# Tuning a minibinder against GrpE

Target, the bacterial protein GrpE: MENDSTQTEEKDIAQQDDQTQNQEQENTLEQEDYQKKYQELQENYVRVHADFENTKKRLERDKYQALEYAYEKIARDLLPILDTLEKALESAKDAQSSEAIAQGLELTIENLHKVLAKHGIEAIKCDEKFDPNIHDAIMQVPSDQKEDGDIVQVLQKGYKYKERVLRPAMVSIAKN

Starting binder, 77 residues: GDSPELKKAKMKMYMFVNLIRLYKKYGDNPEIREFLEEIMDLLRDPDAEELEEMAREIVDDPEALEEFLREMEEYFQ

Modelled complex:
């Protein structure tokens, strides 16, 4: 790509009527050629800049998706650890050996859930109503206090990362 | 059986071992490092300092780590 200025053609010397007419035609053609080259350079610059901006946006999106995937993966790796905490709490309650230790474990679990929620990792809510999208009914039990099909007990907590269910809550449901 | 204090200590040790493993696995990302440190801070009190040191020693010894995880899996089964 020659971006040479066509300005020198306007400085050409010595002119006759025929040479002047030829010189004016040559200057016009060179000026039109320079304008075309300039327009092509402008178009190429705009295209390269647009390509760069598109590439930048794609890389930013890829970085975000990779970070989201990493958080989801580490959240899944945390689930067994959370389960062990819950089992330790239930063991402390069943033994009735120290209310202070059970209360301390409960507070630790609550604070841990707050930290997890701050980062988008939340326990699945197990209110009265069963929802097959987020709960897994693995046992049916009779219950005087619950309507048929309502959740009776949470057997294993489920978790989600933002809008994605990592693991459904395992529950028992009433069958009367 | 184990006393409630011993059960709590084993639980904290198990948590530290696994969090330190996750920190080594994912800790290149500063946001993940901060997240894991925030969780570990919930477990850090004066009584837990020795447990965290022991957990770091366990994680750095592959044979000790394998045995520890096997024992804790059975313990919390």
């Amino acid at each position: 790509m020659e971006n040479d200025s066509t300005q020198t053609e306007e400085k050409d010397i010595a002119q006759q009527d025929d040479q002047t007419q030829n010189q004016e035609q040559e200057n016009t053609l060179e000026q039109e050629d320079y304008q075309k080259k300039y327009q092509e350079l402008q178009e190429n610059y705009v295209r390269v800049h647009a390509d760069f901006e598109n590439t930048k946006k794609r890389l930013e999106r890829d970085k975000y998706q990779a970070l989201e995937y990493a958080y989801e993966k580490i959240a899944r790796d945390l689930l067994p650890i959370l389960d062990t905490l819950e089992k330790a709490l239930e063991s402390a309650k069943d033994a009735q050996s120290s209310e202070a230790i059970a209360q301390g474990l409960e507070l630790t679990i609550e604070n841990l859930h707050k930290v997890l929620a701050k980062h988008g990792i939340e326990a699945i809510k197990c209110d009265e109503k069963f929802d097959p999208n987020i709960h897994d009914a693995i046992m049916q039990v009779p219950s005087d206090q619950k309507e048929d099909g309502d959740i009776v007990q949470v057997l294993q907590k489920g978790y989600k990362y933002k809008e994605r269910v990592l693991r459904p809550a395992m529950v028992s449901i009433a069958k009367n | 059986g184990d006393s409630p204090e011993l059960k709590k200590a084993k639980m904290k040790m198990y948590m530290f071992v696994n969090l330190i493993r996750l920190y080594k696995k994912y800790g290149d990302n500063p946001e993940i490092r901060e997240f894991l440190e925030e969780i570990m801070d919930l477990l850090r009190d004066p009584d837990a300092e020795e447990l965290e040191e022991m957990a770091r020693e366990i994680v750095d010894d592959p044979e000790a780590l394998e045995e520890f995880l096997r024992e804790m899996e059975e313990y919390f089964q």

The site lies mainly on target helices, from L67 to A88 and from T108 to H119, and the binder meets it chiefly with its helices 1 and 2. All structures here are modelled, and all binding effects are predicted from those models rather than measured. Each trial mutates the parent, the best binder so far.

## The two binding helices

Problem: Could K12V+K25L give the binder a tighter predicted hold on the target?

Solution: Yes, a tighter hold is predicted, and this becomes the parent. Both mutations are in helix 1. Position 12 has no lasting target contact before or after, while L25 gives up lysine's salt bridge to target D77. Binder Y14 trades target T84 for P80, L19 gains target I81, and M11 leaves target L85. The salt bridge seems dispensable, though neither mutation can be credited alone.

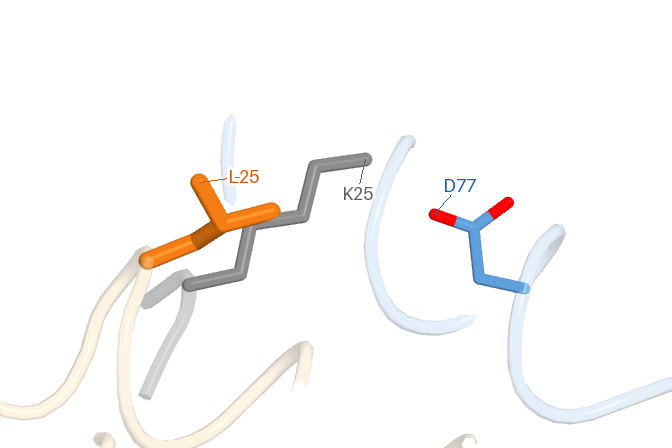
K25L beside target D77, with the old side chain gray, the new one orange and target residues blue. These views use one predicted model apiece and draw its polar contacts as dashes; the description keeps to bonds found in a majority of the models.

Problem: What's the predicted binding verdict on L42E+L43D?

Solution: Unfavorable: much weaker predicted binding. In the parent's helix 2, L42 lies against target N111, L112 and V115, and L43 against target L85. The variant cannot be placed reliably, probably because burying carboxylates on this largely hydrophobic surface strips them of water with little in return.

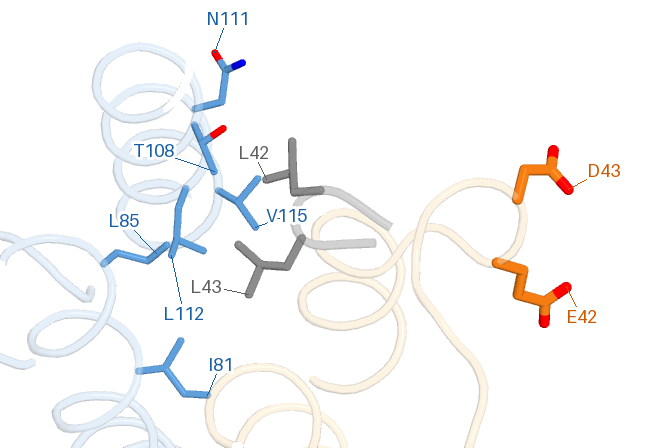
L42E+L43D laid onto the parent's pose, near target L85, N111, L112 and V115.

Problem: Indicate whether M15A raises, lowers, or preserves predicted binding.

Solution: It raises predicted binding and is carried forward. Methionine in helix 1 touches target I81 and L85; alanine keeps only I81. At the helix's start, binder P4 and E5 now reach target S98 and I101, and K7 hydrogen-bonds to target S91. A smaller side chain may let the whole helix settle better.

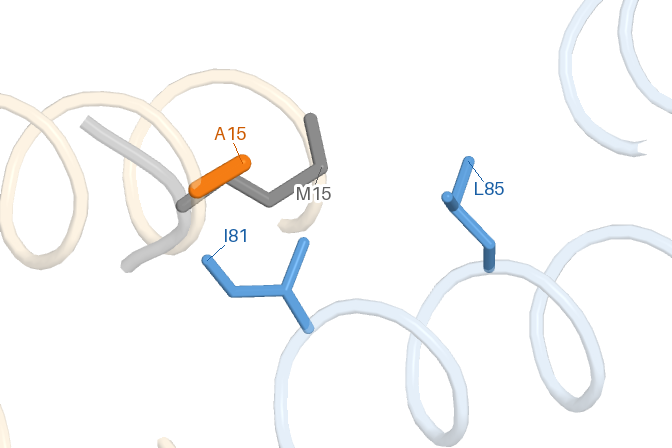
M15A beside target I81 and L85.

Problem: Going by the predictions, should L19M+E38G be avoided?

Solution: Yes, predicted binding drops. In helix 1, M19 keeps target I81 and adds L78. In helix 2, G38 loses glutamate's packing on target V115 and its salt bridge to K118, and binder E31 stops resting on target Y71. Glycine, which also tends to destabilize helices, is the likelier cause, but the pair leaves that open.

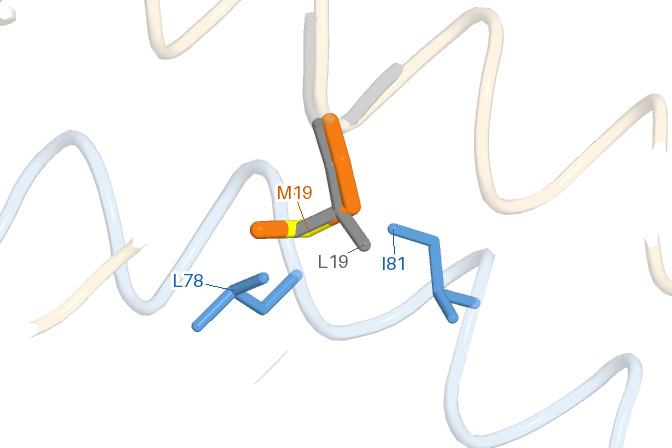
L19M beside target L78 and I81.

## Around the target's Y71–S91 stretch

Problem: Could Y26E+E31M tighten the binder's modelled hold?

Solution: No, the modelled hold is much looser, and the pose shifts. Y26 in helix 1 covers target A70 and I74; glutamate keeps I74 and pairs with target K73, but sits near the like charge of D77. In helix 2, M31 exchanges a hydrogen bond to target Y71 for broad packing that includes Y71, I74, L78 and H119. Meanwhile, the start of helix 1 loses its contacts. New contacts need not improve the overall fit.

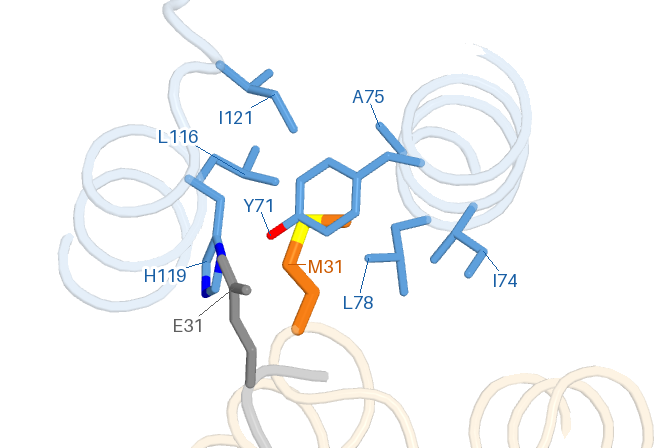
E31M near target Y71, I74, L78 and H119, with the parent laid onto the new pose.

Problem: What's the computed verdict on Y14R?

Solution: Unfavorable: far weaker computed binding. In the parent, this helix 1 tyrosine rests on target P80 and T84, whereas arginine only grazes T84. Binder K7 and E31 also lose packing on target S91 and Y71, respectively. A flat ring probably covers this patch better than a flexible, charged chain.

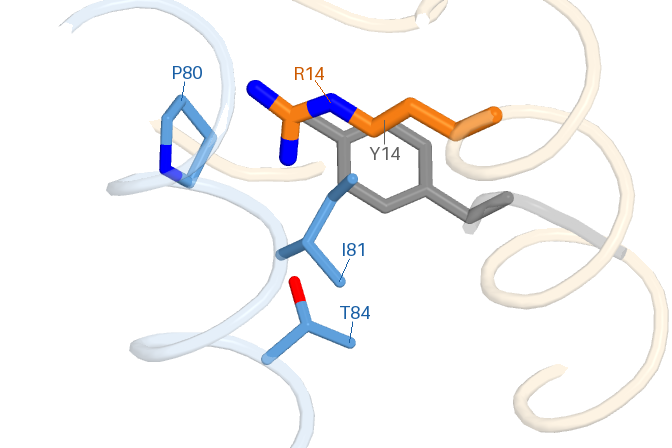
Y14R beside target P80, I81 and T84.

Problem: Indicate whether Y26L raises, lowers, or preserves expected binding.

Solution: It lowers expected binding sharply. Tyrosine's packing on target A70 and I74 gives way to a complex with no dependable arrangement. Leucine is hydrophobic too, so the ring's reach and shape may be what this end of helix 1 needs.

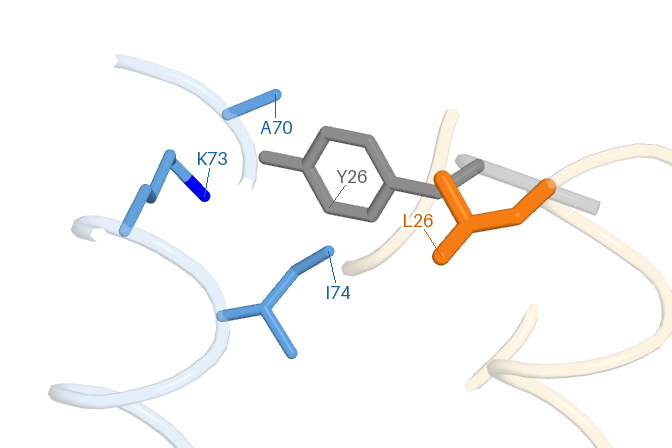
Y26L beside target A70, K73 and I74.

Problem: Do the models advise avoiding P4G+K7R?

Solution: Yes, modelled binding drops. At the start of helix 1, P4 leans on target S98, while glycine merely brushes target S97 and I101. R7 keeps lysine's hydrogen bond to target S91 but not its packing there. Lost packing or added flexibility could be responsible, and the two mutations cannot be separated.

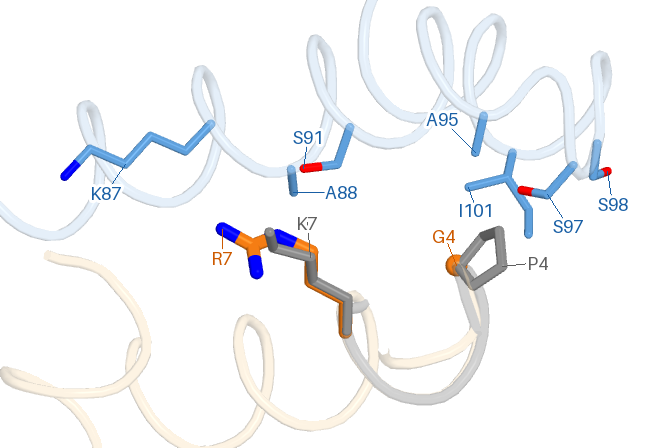
P4G+K7R near target S91, S97, S98 and I101.

## Helix 2 and the target's hydrophobic face

Problem: Could L42P give a tighter hold in the model?

Solution: No, a looser hold is predicted. Proline still touches target N111 and L112, and binder E38 gains a hydrogen bond to target H119. However, binder Y14, E31 and F35 lose packing on target P80, Y71 and V115, respectively. Proline lacks the backbone NH needed for helical hydrogen bonding, so it may distort helix 2.

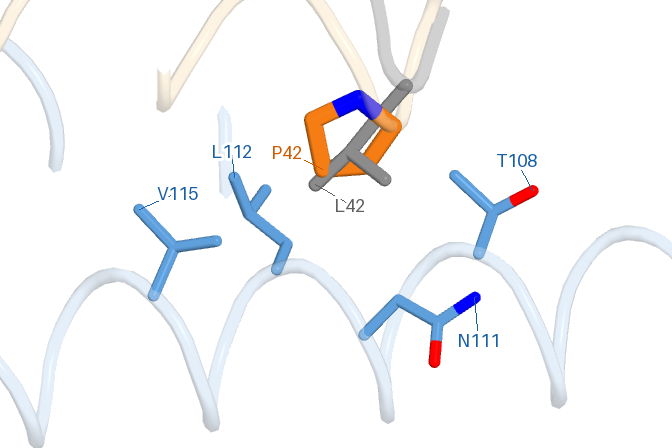
L42P beside target N111, L112 and V115.

Problem: What's the predicted verdict on E31K+L36F?

Solution: Unfavorable: much weaker predicted binding. E31 both hydrogen-bonds to and lies against target Y71, which lysine scarcely reaches. F36 makes fuller contact with target I74 than leucine does, and binder Y26 gains a hydrogen bond to target D77, but binder P4, K7 and M11 lose packing. The charge reversal, the extra bulk, or both may unsettle the fit.

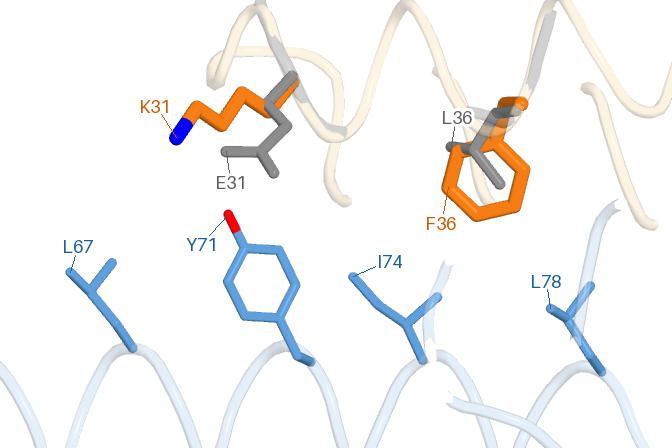
E31K+L36F near target L67, Y71, I74 and L78.

Problem: Indicate whether I39Q raises, lowers, or preserves computed binding.

Solution: It lowers computed binding greatly. Isoleucine nestles against target L78 and L112, and with glutamine the model finds no convincing placement. Leucine side chains offer an amide no hydrogen-bond partners, which likely explains the loss.

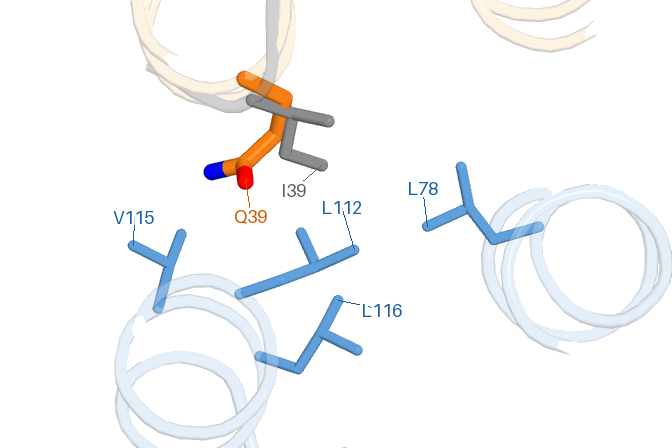
I39Q laid onto the parent's pose, near target L78, L112, V115 and L116.

Problem: On the predictions, should E38N be avoided?

Solution: Yes, predicted binding drops steeply. Shorter and uncharged, asparagine keeps neither the salt bridge to target K118 nor the packing on V115. Binder N18 and L19 also leave target I81, and E31 loses packing on target Y71. Together with the E38G variant, this suggests that glutamate's length and charge matter, though the contacts don't explain why this variant fares worse.

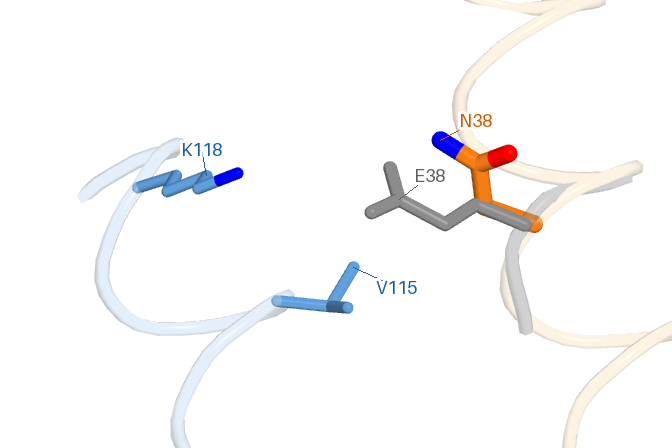
E38N beside target V115 and K118.

## Along helix 1

Problem: Could K7F+N18I give the binder a tighter computed hold?

Solution: Yes, the computed hold is tighter, and this becomes the parent. F7 trades lysine's hydrogen bond and packing at target S91 for contact with A88. I18 meets target I81, as asparagine does, but with a nonpolar side chain. Binder P4 and E5 let go of target S98 and I101. Better hydrophobic matching plausibly outweighs those losses, although each mutation's share is unknown.

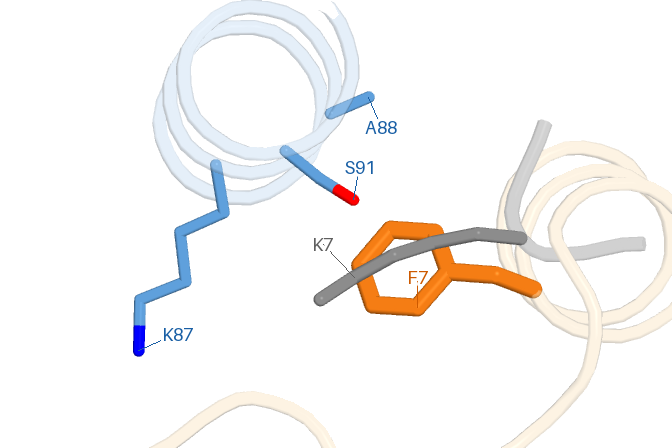
K7F near target K87, A88 and S91.

Problem: What's the modelled binding verdict on Y26E+N29D?

Solution: Unfavorable: far weaker modelled binding, in a different pose. Position 26 leaves target A70 and I74, ending up by target I101. In the adjoining loop, N29's faint contact with target L67 vanishes with aspartate. Every tested variant lacking Y26 fares much worse, suggesting that its ring helps fix the binder's orientation.

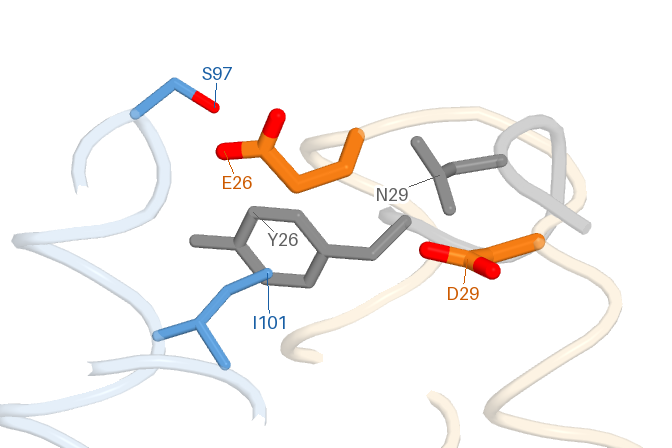
Y26E+N29D with target S97 and I101, the parent laid onto the new pose.

Problem: Indicate whether I18Y raises, lowers, or preserves predicted binding.

Solution: It lowers predicted binding by a large margin. Tyrosine still meets target I81, but binder Y14 loses target P80, and E31 loses both its hydrogen bond and its packing at target Y71. Since the smaller asparagine and isoleucine are accommodated here, the ring may be too bulky.

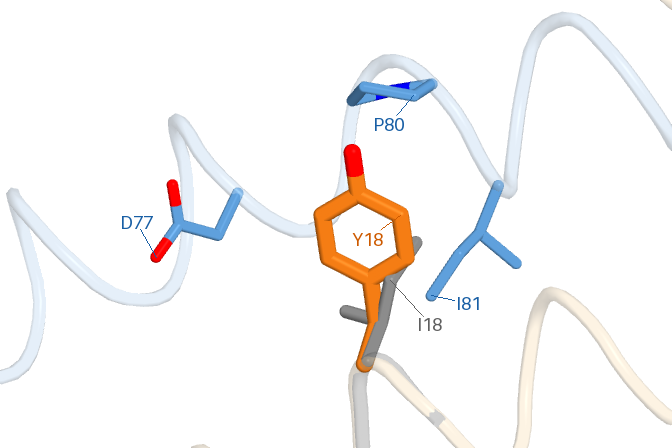
I18Y beside target D77, P80 and I81.

Problem: Judging by the models, should L22E be avoided?

Solution: Yes, predicted binding drops drastically, leaving no trustworthy placement. Leucine fits against target I74, D77 and L78. Glutamate would put a negative charge between hydrophobic side chains and beside an aspartate, likely adding repulsion to the cost of burial.

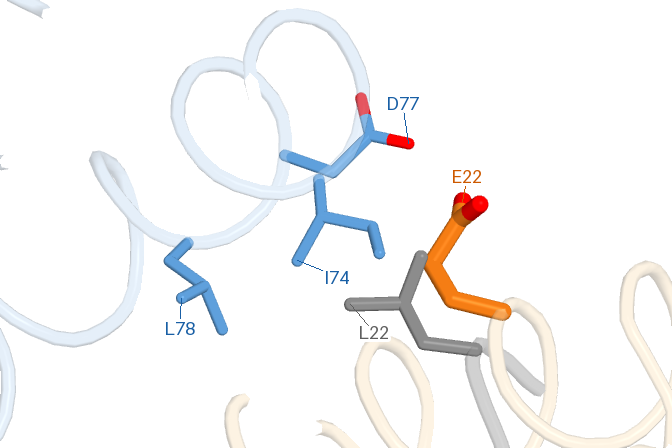
L22E laid onto the parent's pose, near target I74, D77 and L78.

## What GrpE wants from a binder

The best design carries K7F+K12V+M15A+N18I+K25L. It is predicted to bind far better than the start, with a confidently modelled interface.

Final binder: GDSPELFKAKMVMYAFVILIRLYKLYGDNPEIREFLEEIMDLLRDPDAEELEEMAREIVDDPEALEEFLREMEEYFQ

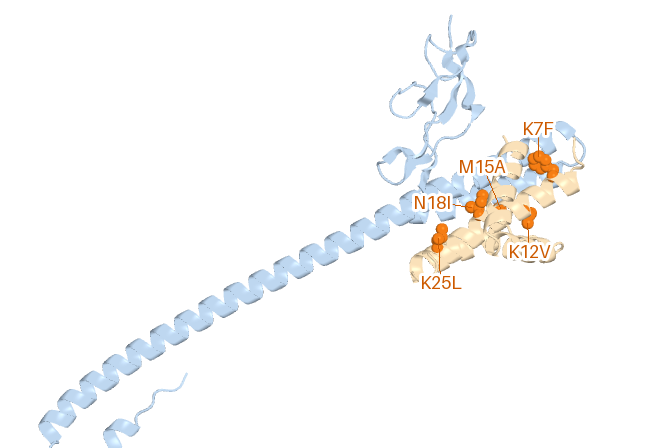
The final complex, target pale blue and binder pale orange, with side chains that differ from the start as orange spheres.

The predictions favor a largely hydrophobic face. On binder helix 1, that means tyrosine at 14 over target P80 and T84, tyrosine at 26 over target A70 and I74, and leucine at 22 against target I74 and L78. Facing target I81, they favor a small residue at 15 and a moderately sized one at 18. F7 and I18 are supported only as a pair, as are V12 and L25.

On helix 2, they favor nonpolar I39, L42 and L43 against target L78, L85 and L112. Binder I32 and F35 also pack broadly, but are untested. Polar contacts worth keeping appear to be binder E38 with target K118 and, less certainly, binder E31 with target Y71.

The predictions disfavor charges or amides in the hydrophobic core at 22, 39, 42 and 43, proline at 42, a large ring at 18, shortening E38, and the tested replacements for Y14 and Y26.